Reading a nanobody's binding surface on a KTSC domain, mutation by mutation

The target is a KTSC domain-containing protein from Comamonadaceae, and the chain modelled may be only one domain of it. The binder is a nanobody, and both chains are numbered sequentially from their first residue.

Target sequence: MHYDKSLHRDHVKSEAVRSIGYDEREWVLQVRFNNGKLYNYFRVPPHEFHALRGAESIGAYLNREIKPYYEYEEAETEASGG

Starting nanobody: QVQLVESGGGLVQPGGSLRLSCAASGFTSSFLGMGWYRQAPGKQRELVARFDYEGRKYYADSVKGRFTISGDNAKNTVYLQMNSLKPEDTAVYYCNAIELDEETGRPGPEYWGQGTQVTVSS

Modelled complex:
């Protein structure tokens, strides 16, 4: 699976995660990590994104509930960052 | 064995209309989402429209206002009403469905139909 768009992302309070964005049309979760890496998670339904956004720890939720269950790919870093 | 069967494709003049149907059989659970993709020769496959398990509808910008997806998540059928057709809409249209894993609310297996040709030409 491949996704080459840069989404609008909201900054979050997390040791691991800088910002998260979501494409409701294509069901892609896009995560910018504090180390600068950008990841796309595929086939993520809207309710999973809302659960992630509302989690007490976004980093823990990602590791426990997203990474094991969804295909993902590191995206190319865009110059605009964020 | 889940099967998706498309119907309703054909040849139509610019400005015309077609209605695609996709019937699913052999499934054991509800669908998380059903929708339509299309692929023209020499181009990448693109999402046209999606209908999810909560009844939300999503459209590609190129078809918004002209195409309408409909159906019922409890039923095994999704429709695509295509109005004001243009030559640029010429493609093979594929039905897509993602099963719902009802225990977790997460995606189960994904299925594709064989495709139906839509040709818009004078």
């Amino acid at each position: 699976m491949h996704y080459d768009k840069s989404l609008h992302r909201d900054h979050v309070k997390s040791e691991a995660v800088r910002s998260i964005g979501y494409d409701e049309r294509e069901w892609v979760l896009q995560v910018r990590f504090n180390n600068g890496k950008l990841y796309n998670y595929f086939r993520v339904p809207p309710h999973e994104f809302h659960a992630l956004r509302g989690a007490e720890s976004i980093g823990a939720y990602l590791n426990r509930e997203i990474k094991p269950y969804y295909e993902y790919e590191e995206a190319e870093t865009e110059a605009s960052g964020g | 064995q889940v099967q998706l069967v498309e119907s309703g494709g054909g040849l139509v003049q610019p400005g015309g209309s077609l209605r695609l149907s996709c019937a699913a059989s052999g499934f054991t659970s509800s669908f998380l989402g059903m929708g339509w993709y299309r692929q023209a020769p020499g181009k990448q496959r693109e999402l046209v429209a999606r209908f999810d398990y909560e009844g939300r509808k999503y459209y590609a910008d190129s078809v918004k206002g002209r195409f309408t997806i409909s159906g019922d998540n409890a039923k095994n059928t999704v429709y695509l009403q295509m109005n004001s057709l243009k030559p640029e809409d010429t493609a093979v249209y594929y039905c897509n469905a993602i099963e719902l894993d009802e225990e977790t609310g997460r995606p189960g297996p994904e299925y594709w139909g064989q495709g139906t040709q839509v040709t818009v030409s004078s």

Everything here, structures and outcomes alike, was computed; nobody measured any binding.

The first mutant changed the starting design, our first reference, at three places: L32N in CDR1, D52S in CDR2 and R106S in CDR3. With L32N, D52S and R106S, the predicted association of this binder with the target seems to deteriorate. Neither the reference nor the mutant was placed reliably on the target, so no contacts can be compared. The set swapped a greasy side chain and two charged ones for small or polar ones, but which swap mattered is unknown. The starting design remained the reference.

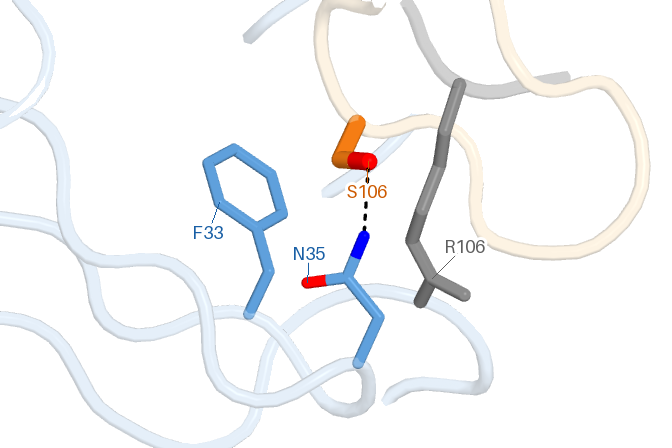
Close-up of R106S, with the old binder laid onto the new pose; old side chain gray, new one orange, target residues F33 and N35 blue. Dashes in these pictures mark polar contacts in a single prediction; a bond that most other predictions lack is treated as absent in the text.

The second mutant carried R56Y in CDR2 with P107Q and E110S in CDR3. Against the reference, R56Y, P107Q and E110S together likely lose on predicted binding. R56Y trades a positive charge for an aromatic ring, P107Q a rigid residue for a flexible polar one, and E110S removes a negative charge. The model again gave no dependable view of the interface, so the contacts don't explain the result. None of the three was kept.

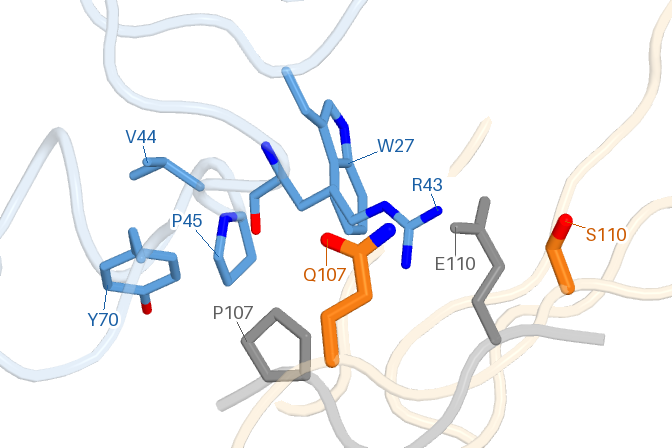
Close-up of P107Q and E110S, with target residues W27, R43, V44, P45 and Y70.

Next came Y53T and Y58S in CDR2, along with R106N in CDR3. The way I see it, this trio is a loss for predicted binding. Two aromatic rings and one positive charge gave way to small polar side chains, which may leave less to hold a partner with. That is only an inference, since the docking was uncertain both before and after. The reference was still the starting design.

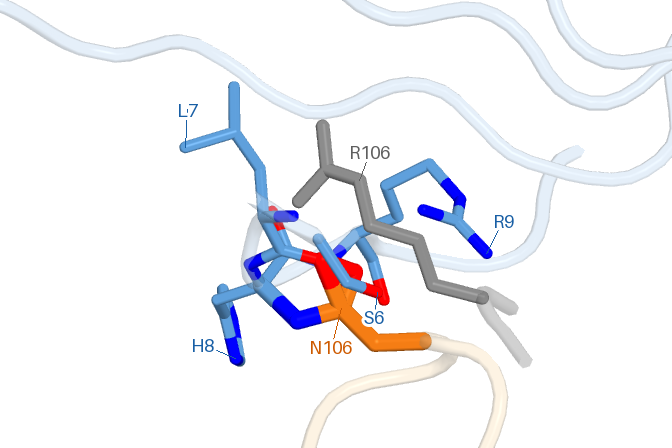
Close-up of R106N, with the old binder laid onto the new pose and target residues S6, L7, H8 and R9 shown.

Then two CDR2 mutations were tried together, D52Q and E54Y. Checked in silico, the pair looks like a binder downgrade. Both remove a negative charge, and E54Y adds a large aromatic ring. Without a trustworthy pose on either side, there is no telling what these residues touched, or which of them did the harm. Both were dropped.

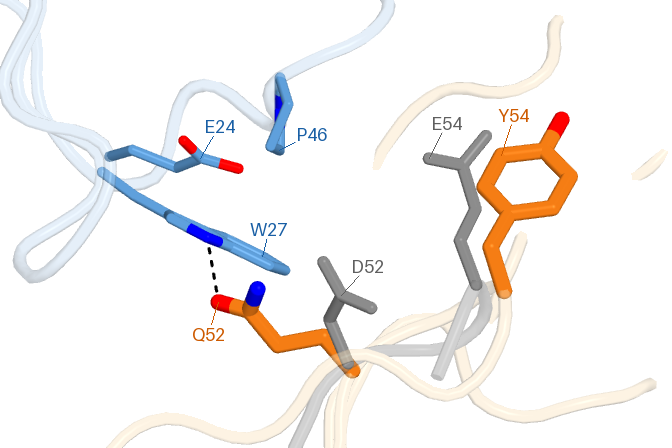
Close-up of D52Q and E54Y, with target residues E24, W27 and P46.

The following mutant put L32I and G33M in CDR1 and R56Y in CDR2. With L32I, G33M and R56Y, the predicted association of this binder with the target seems to improve. It also came with a pose clear enough to read. I32 rested against the target's H47, M33 against its W27, and Y56 against P46, H47 and H50. The likely reason is added nonpolar and aromatic surface, though the three can't be credited separately. This mutant became the reference, with all three mutations carried forward.

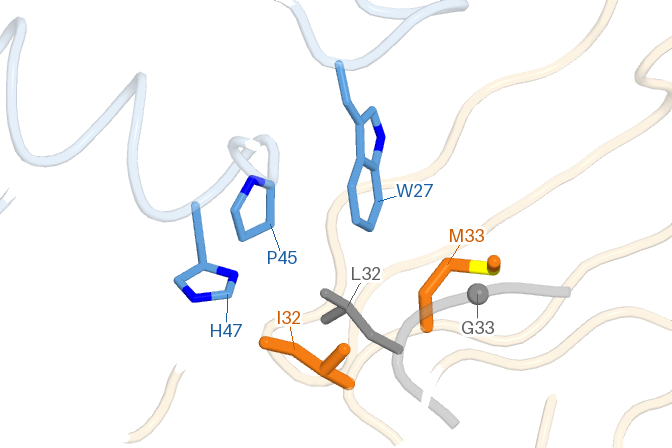
Close-up of L32I and G33M, with target residues W27, P45 and H47.

Y56L in CDR2 was then combined with T104V and R106L in CDR3. Against the reference, Y56L, T104V and R106L likely lose on binding, and by a wide margin in the prediction. In the reference, Y56 covered P46, H47 and H50, and T104 leaned on Y69. R106 formed salt bridges with the target's E48 and E65, hydrogen-bonded to the backbone of E65, and lay against Y69 and Y70. The mutant had no reliable pose. Leucine has no charge to offer two glutamates, which probably hurt, but the three changes can't be separated. The reference stood.

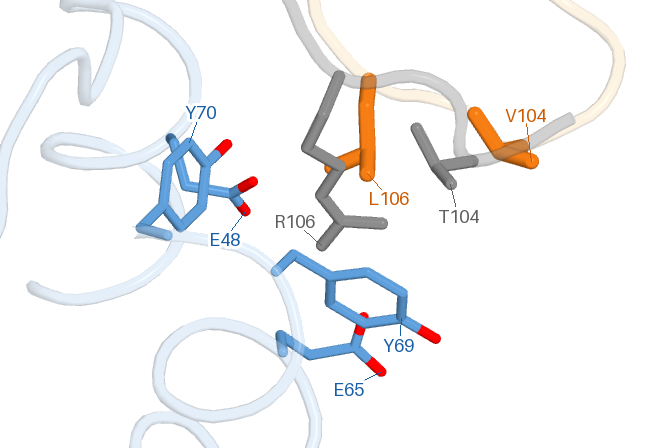
Close-up of R106L and T104V, with target residues E48, E65, Y69 and Y70.

A mutant with Y58E in CDR2 and R106K in CDR3 followed. The way I see it, Y58E with R106K is a loss for predicted binding. Y58 had packed against the target's E24 and hydrogen-bonded to R25; E58 instead put a negative charge near E24, a probable source of repulsion. K106 kept the salt bridges to E48 and E65 and the contact with Y69, but lost the one with Y70 and the hydrogen bond to the backbone of E65. Elsewhere, I32 lost its contact with H47, and D52 its hydrogen bonds to H47's side chain and backbone. Neither mutation was adopted.

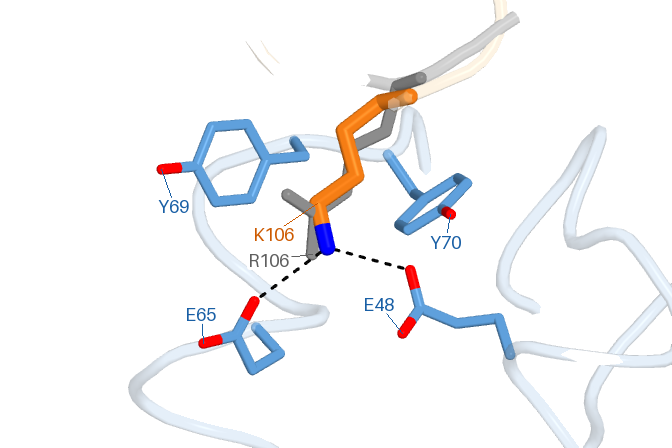
Close-up of R106K, with target residues E48, E65, Y69 and Y70.

D52Q was next tested alone in CDR2. Checked in silico, D52Q looks like a binder downgrade. D52 had packed on H47 and hydrogen-bonded to its side chain and backbone. Q52 turned to W27, packing on it and hydrogen-bonding to it. I32 gained a contact with P45, but E54 lost its contact with H47, and Y56 lost P46 and H50. The new bond to W27 perhaps didn't make up for the losses around H47. D52 stayed in the reference.

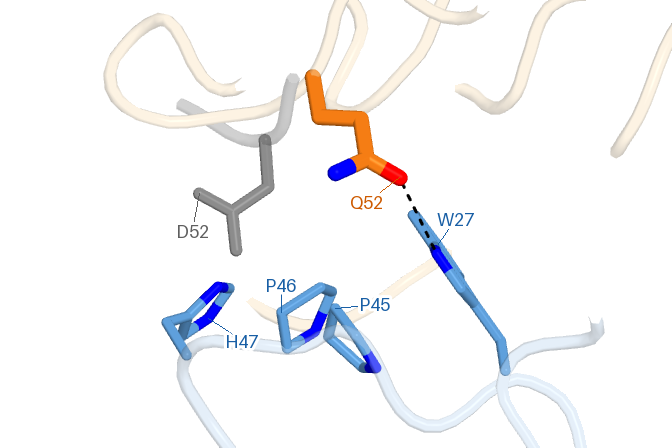
Close-up of D52Q, with target residues W27, P45, P46 and H47.

Two CDR3 mutations came next, T104Y and G108P. With T104Y and G108P, the predicted association of this binder with the target seems to deteriorate badly. T104 had sat against Y69, while the backbone of G108 hydrogen-bonded to R43. The mutant had no dependable pose. Proline stiffens the backbone and tyrosine is much bulkier than threonine, so either may have upset the loop. The reference was unchanged.

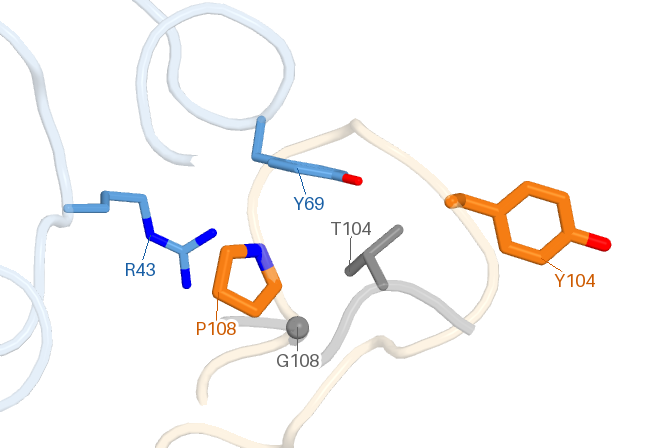
Close-up of T104Y and G108P, with the variant laid onto the earlier design's pose and target residues R43 and Y69 shown.

R106G and P107Q, neighbors in CDR3, were then changed together. Against the reference, R106G and P107Q likely lose on binding, with a large predicted drop. R106 had held E48 and E65 through salt bridges and touched Y69 and Y70; P107 had packed on P45 and Y70. Glycine has no side chain with which to do any of R106's work, a plausible reason for the drop, though P107Q may share the blame. No reliable pose shows what replaced those contacts. Both original residues stayed.

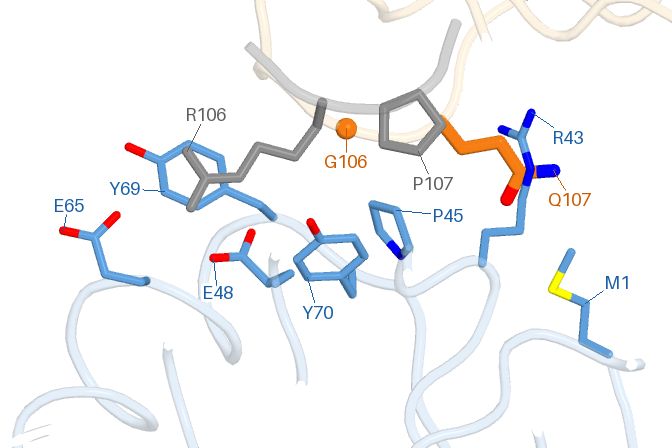
Close-up of R106G and P107Q, with the variant laid onto the earlier design's pose and target residues M1, R43, P45, E48, E65, Y69 and Y70 shown.

Another mutant combined S30G and M33G in CDR1 with Y56R in CDR2. The way I see it, S30G, M33G and Y56R are together a heavy loss for predicted binding. S30 had no lasting contact with the target, but M33 had packed on W27 and Y56 on P46, H47 and H50. Glycine strips away methionine's nonpolar side chain, which may have cost the hold on W27. The effect of Y56R can't be separated from it, and the mutant's pose was too uncertain to help. The reference held.

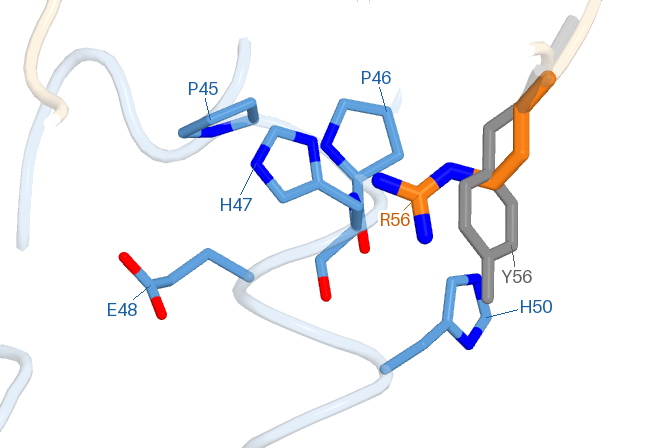
Close-up of Y56R, with the variant laid onto the earlier design's pose and target residues P45, P46, H47, E48 and H50 shown.

CDR2 then took three mutations at once: R50G, E54S and Y56F. Checked in silico, the trio looks like a severe binder downgrade. R50 had hydrogen-bonded to the backbone of E24 and R25 and packed on W27, E54 had touched H47, and Y56 had covered P46, H47 and H50. Glycine at 50 can't supply any side-chain bond, a likely contributor. Phenylalanine keeps tyrosine's ring without its hydroxyl, but its own effect is hidden by the other two. None was kept.

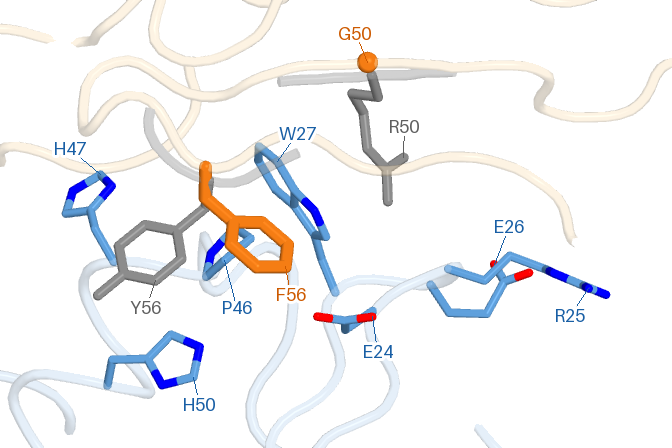
Close-up of Y56F and R50G, with the variant laid onto the earlier design's pose and target residues E24, R25, E26, W27, P46, H47 and H50 shown.

E54S and Y56D in CDR2 were next paired with P107K in CDR3. With E54S, Y56D and P107K, the predicted association of this binder with the target seems to deteriorate sharply. The reference used E54 against H47, Y56 against P46, H47 and H50, and P107 against P45 and Y70. Aspartate is small and charged, a probable poor stand-in for tyrosine's broad ring, but the three effects are mixed and the mutant had no clear pose. The reference stayed put.

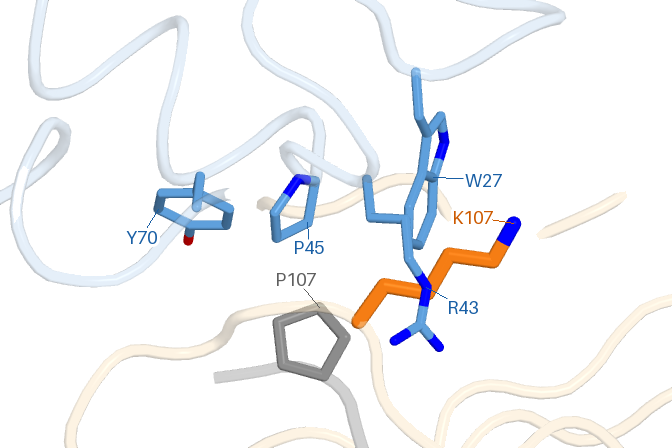
Close-up of P107K, with the variant laid onto the earlier design's pose and target residues W27, R43, P45 and Y70 shown.

R50Q in CDR2 and G108L in CDR3 formed the next mutant. Against the reference, R50Q and G108L likely lose on binding, again by a large predicted margin. R50 had bonded to the backbone of E24 and R25 and packed on W27, and G108's backbone had bonded to R43. Glutamine is shorter than arginine and uncharged, so it may not have matched R50's reach. Leucine's added bulk at 108 could matter as well, and no trusted pose settles it. Both changes were discarded.

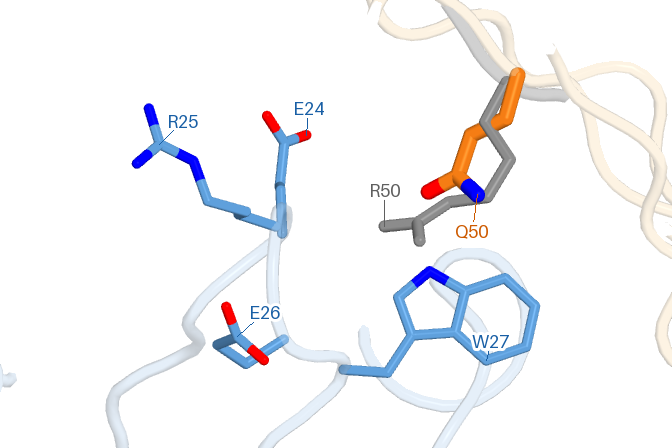
Close-up of R50Q, with the variant laid onto the earlier design's pose and target residues E24, R25, E26 and W27 shown.

P107T in CDR3 was then tested by itself. The way I see it, P107T is a loss for predicted binding. P107 had packed on P45 and Y70. T107 instead packed on R43 and hydrogen-bonded to its backbone, while D52 lost its hydrogen bonds to H47. Giving up nonpolar contact for a polar one probably didn't pay here. P107 remained.

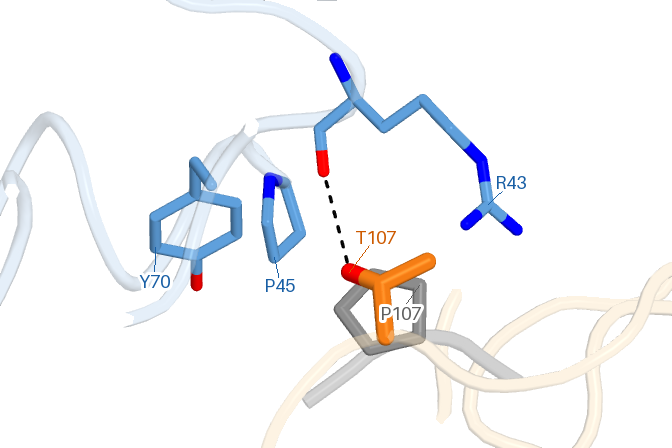
Close-up of P107T, with target residues R43, P45 and Y70.

E54Y returned to CDR2, this time alone and on the current reference. Checked in silico, E54Y looks like a binder upgrade. Both E54 and Y54 packed on H47, but tyrosine's aromatic ring may suit the histidine better. The gain came even though D52 lost its hydrogen bonds to H47's side chain and backbone. Y54 was carried into the new reference.

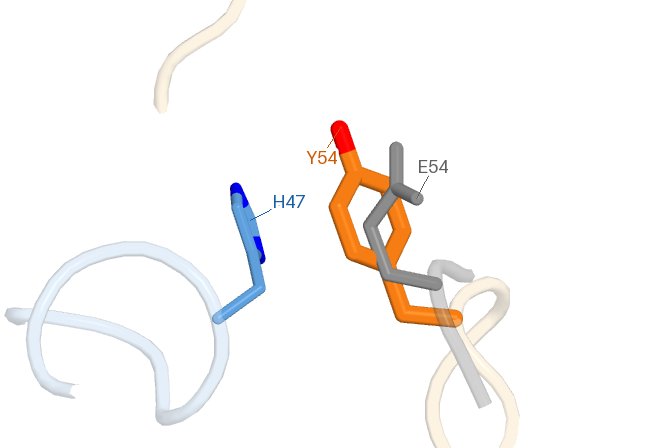
Close-up of E54Y, with target residue H47.

Y53S and K57I, also in CDR2, were introduced together. With Y53S and K57I, the predicted association of this binder with the target seems to improve. Neither position made a lasting contact with the target before or after, so the contacts don't explain the gain, and the two can't be told apart. Both were carried forward in a new reference.

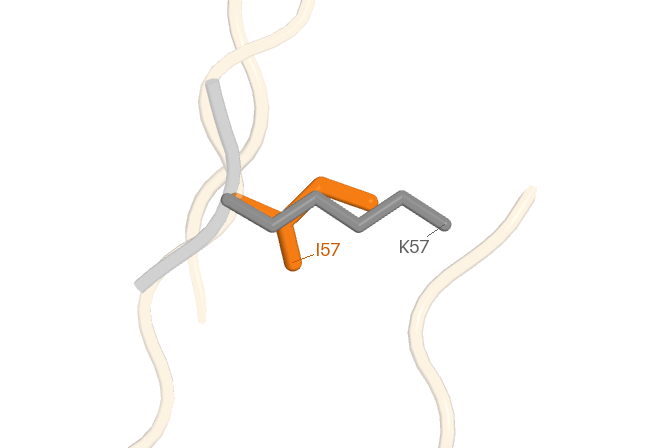
Close-up of K57I, where no target residue lies close enough to be drawn.

Another mutant joined D52Q in CDR2 to L100R and G105R in CDR3. Against the reference, D52Q, L100R and G105R likely win on predicted binding. D52 had by now only a marginal contact with W27 and P46; Q52 packed on both and hydrogen-bonded to W27. I32 gained a contact with P45, and I98 one with W27. Glutamine's longer side chain may explain the firmer contact at 52. R100 and R105 made no steady contact, so their share is unclear. All three were kept.

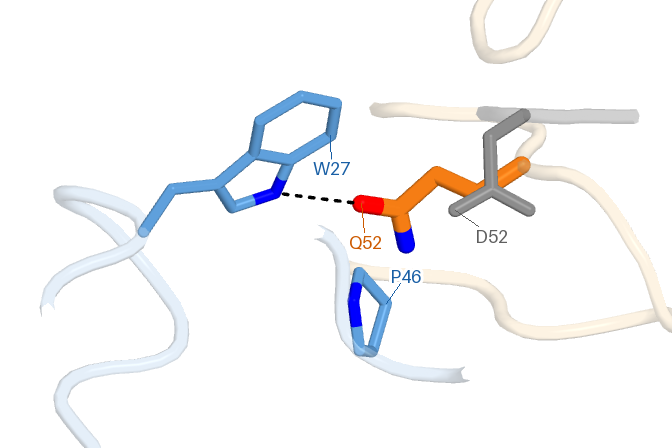
Close-up of D52Q, with target residues W27 and P46.

That last mutant is the overall best, predicted to be far better than the starting design.

Final nanobody: QVQLVESGGGLVQPGGSLRLSCAASGFTSSFIMMGWYRQAPGKQRELVARFQSYGYIYYADSVKGRFTISGDNAKNTVYLQMNSLKPEDTAVYYCNAIERDEETRRPGPEYWGQGTQVTVSS

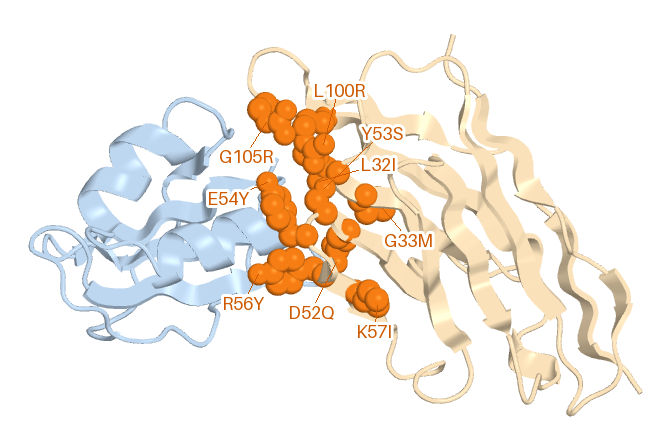
The whole final complex, with the target in pale blue, the binder in pale orange and the side chains that differ from the start as orange spheres.

So what does this target want from a binder? The predictions favor a long, positively charged side chain at 106, facing the target's E48 and E65. Every replacement of R106 fell in a losing mutant, including lysine, which kept the salt bridges but came alongside Y58E. Arginine is the safest choice.

Around W27, P46, H47 and H50, they favor nonpolar and aromatic surface: M33 on W27, Y54 on H47, and Y56 across P46, H47 and H50. Leucine, arginine, phenylalanine and aspartate at 56 all fell in heavily losing mutants, though never alone. R50 seems worth keeping for its bonds to the backbone of E24 and R25, and Y58 for its packing on those same two residues; a negative charge at 58 is best avoided.

In CDR3, P107 is favored against P45 and Y70, and threonine lost there even alone. T104 and G108 are best left as they are, with the caution that their replacements were tested only in combination.

Position 52 teaches that context counts. Glutamine lost beside E54, then was part of a winning set beside Y54. Likewise, E54Y was in a losing pair on the starting design but won alone later. A mutation that fails on one background may deserve another look on a better one.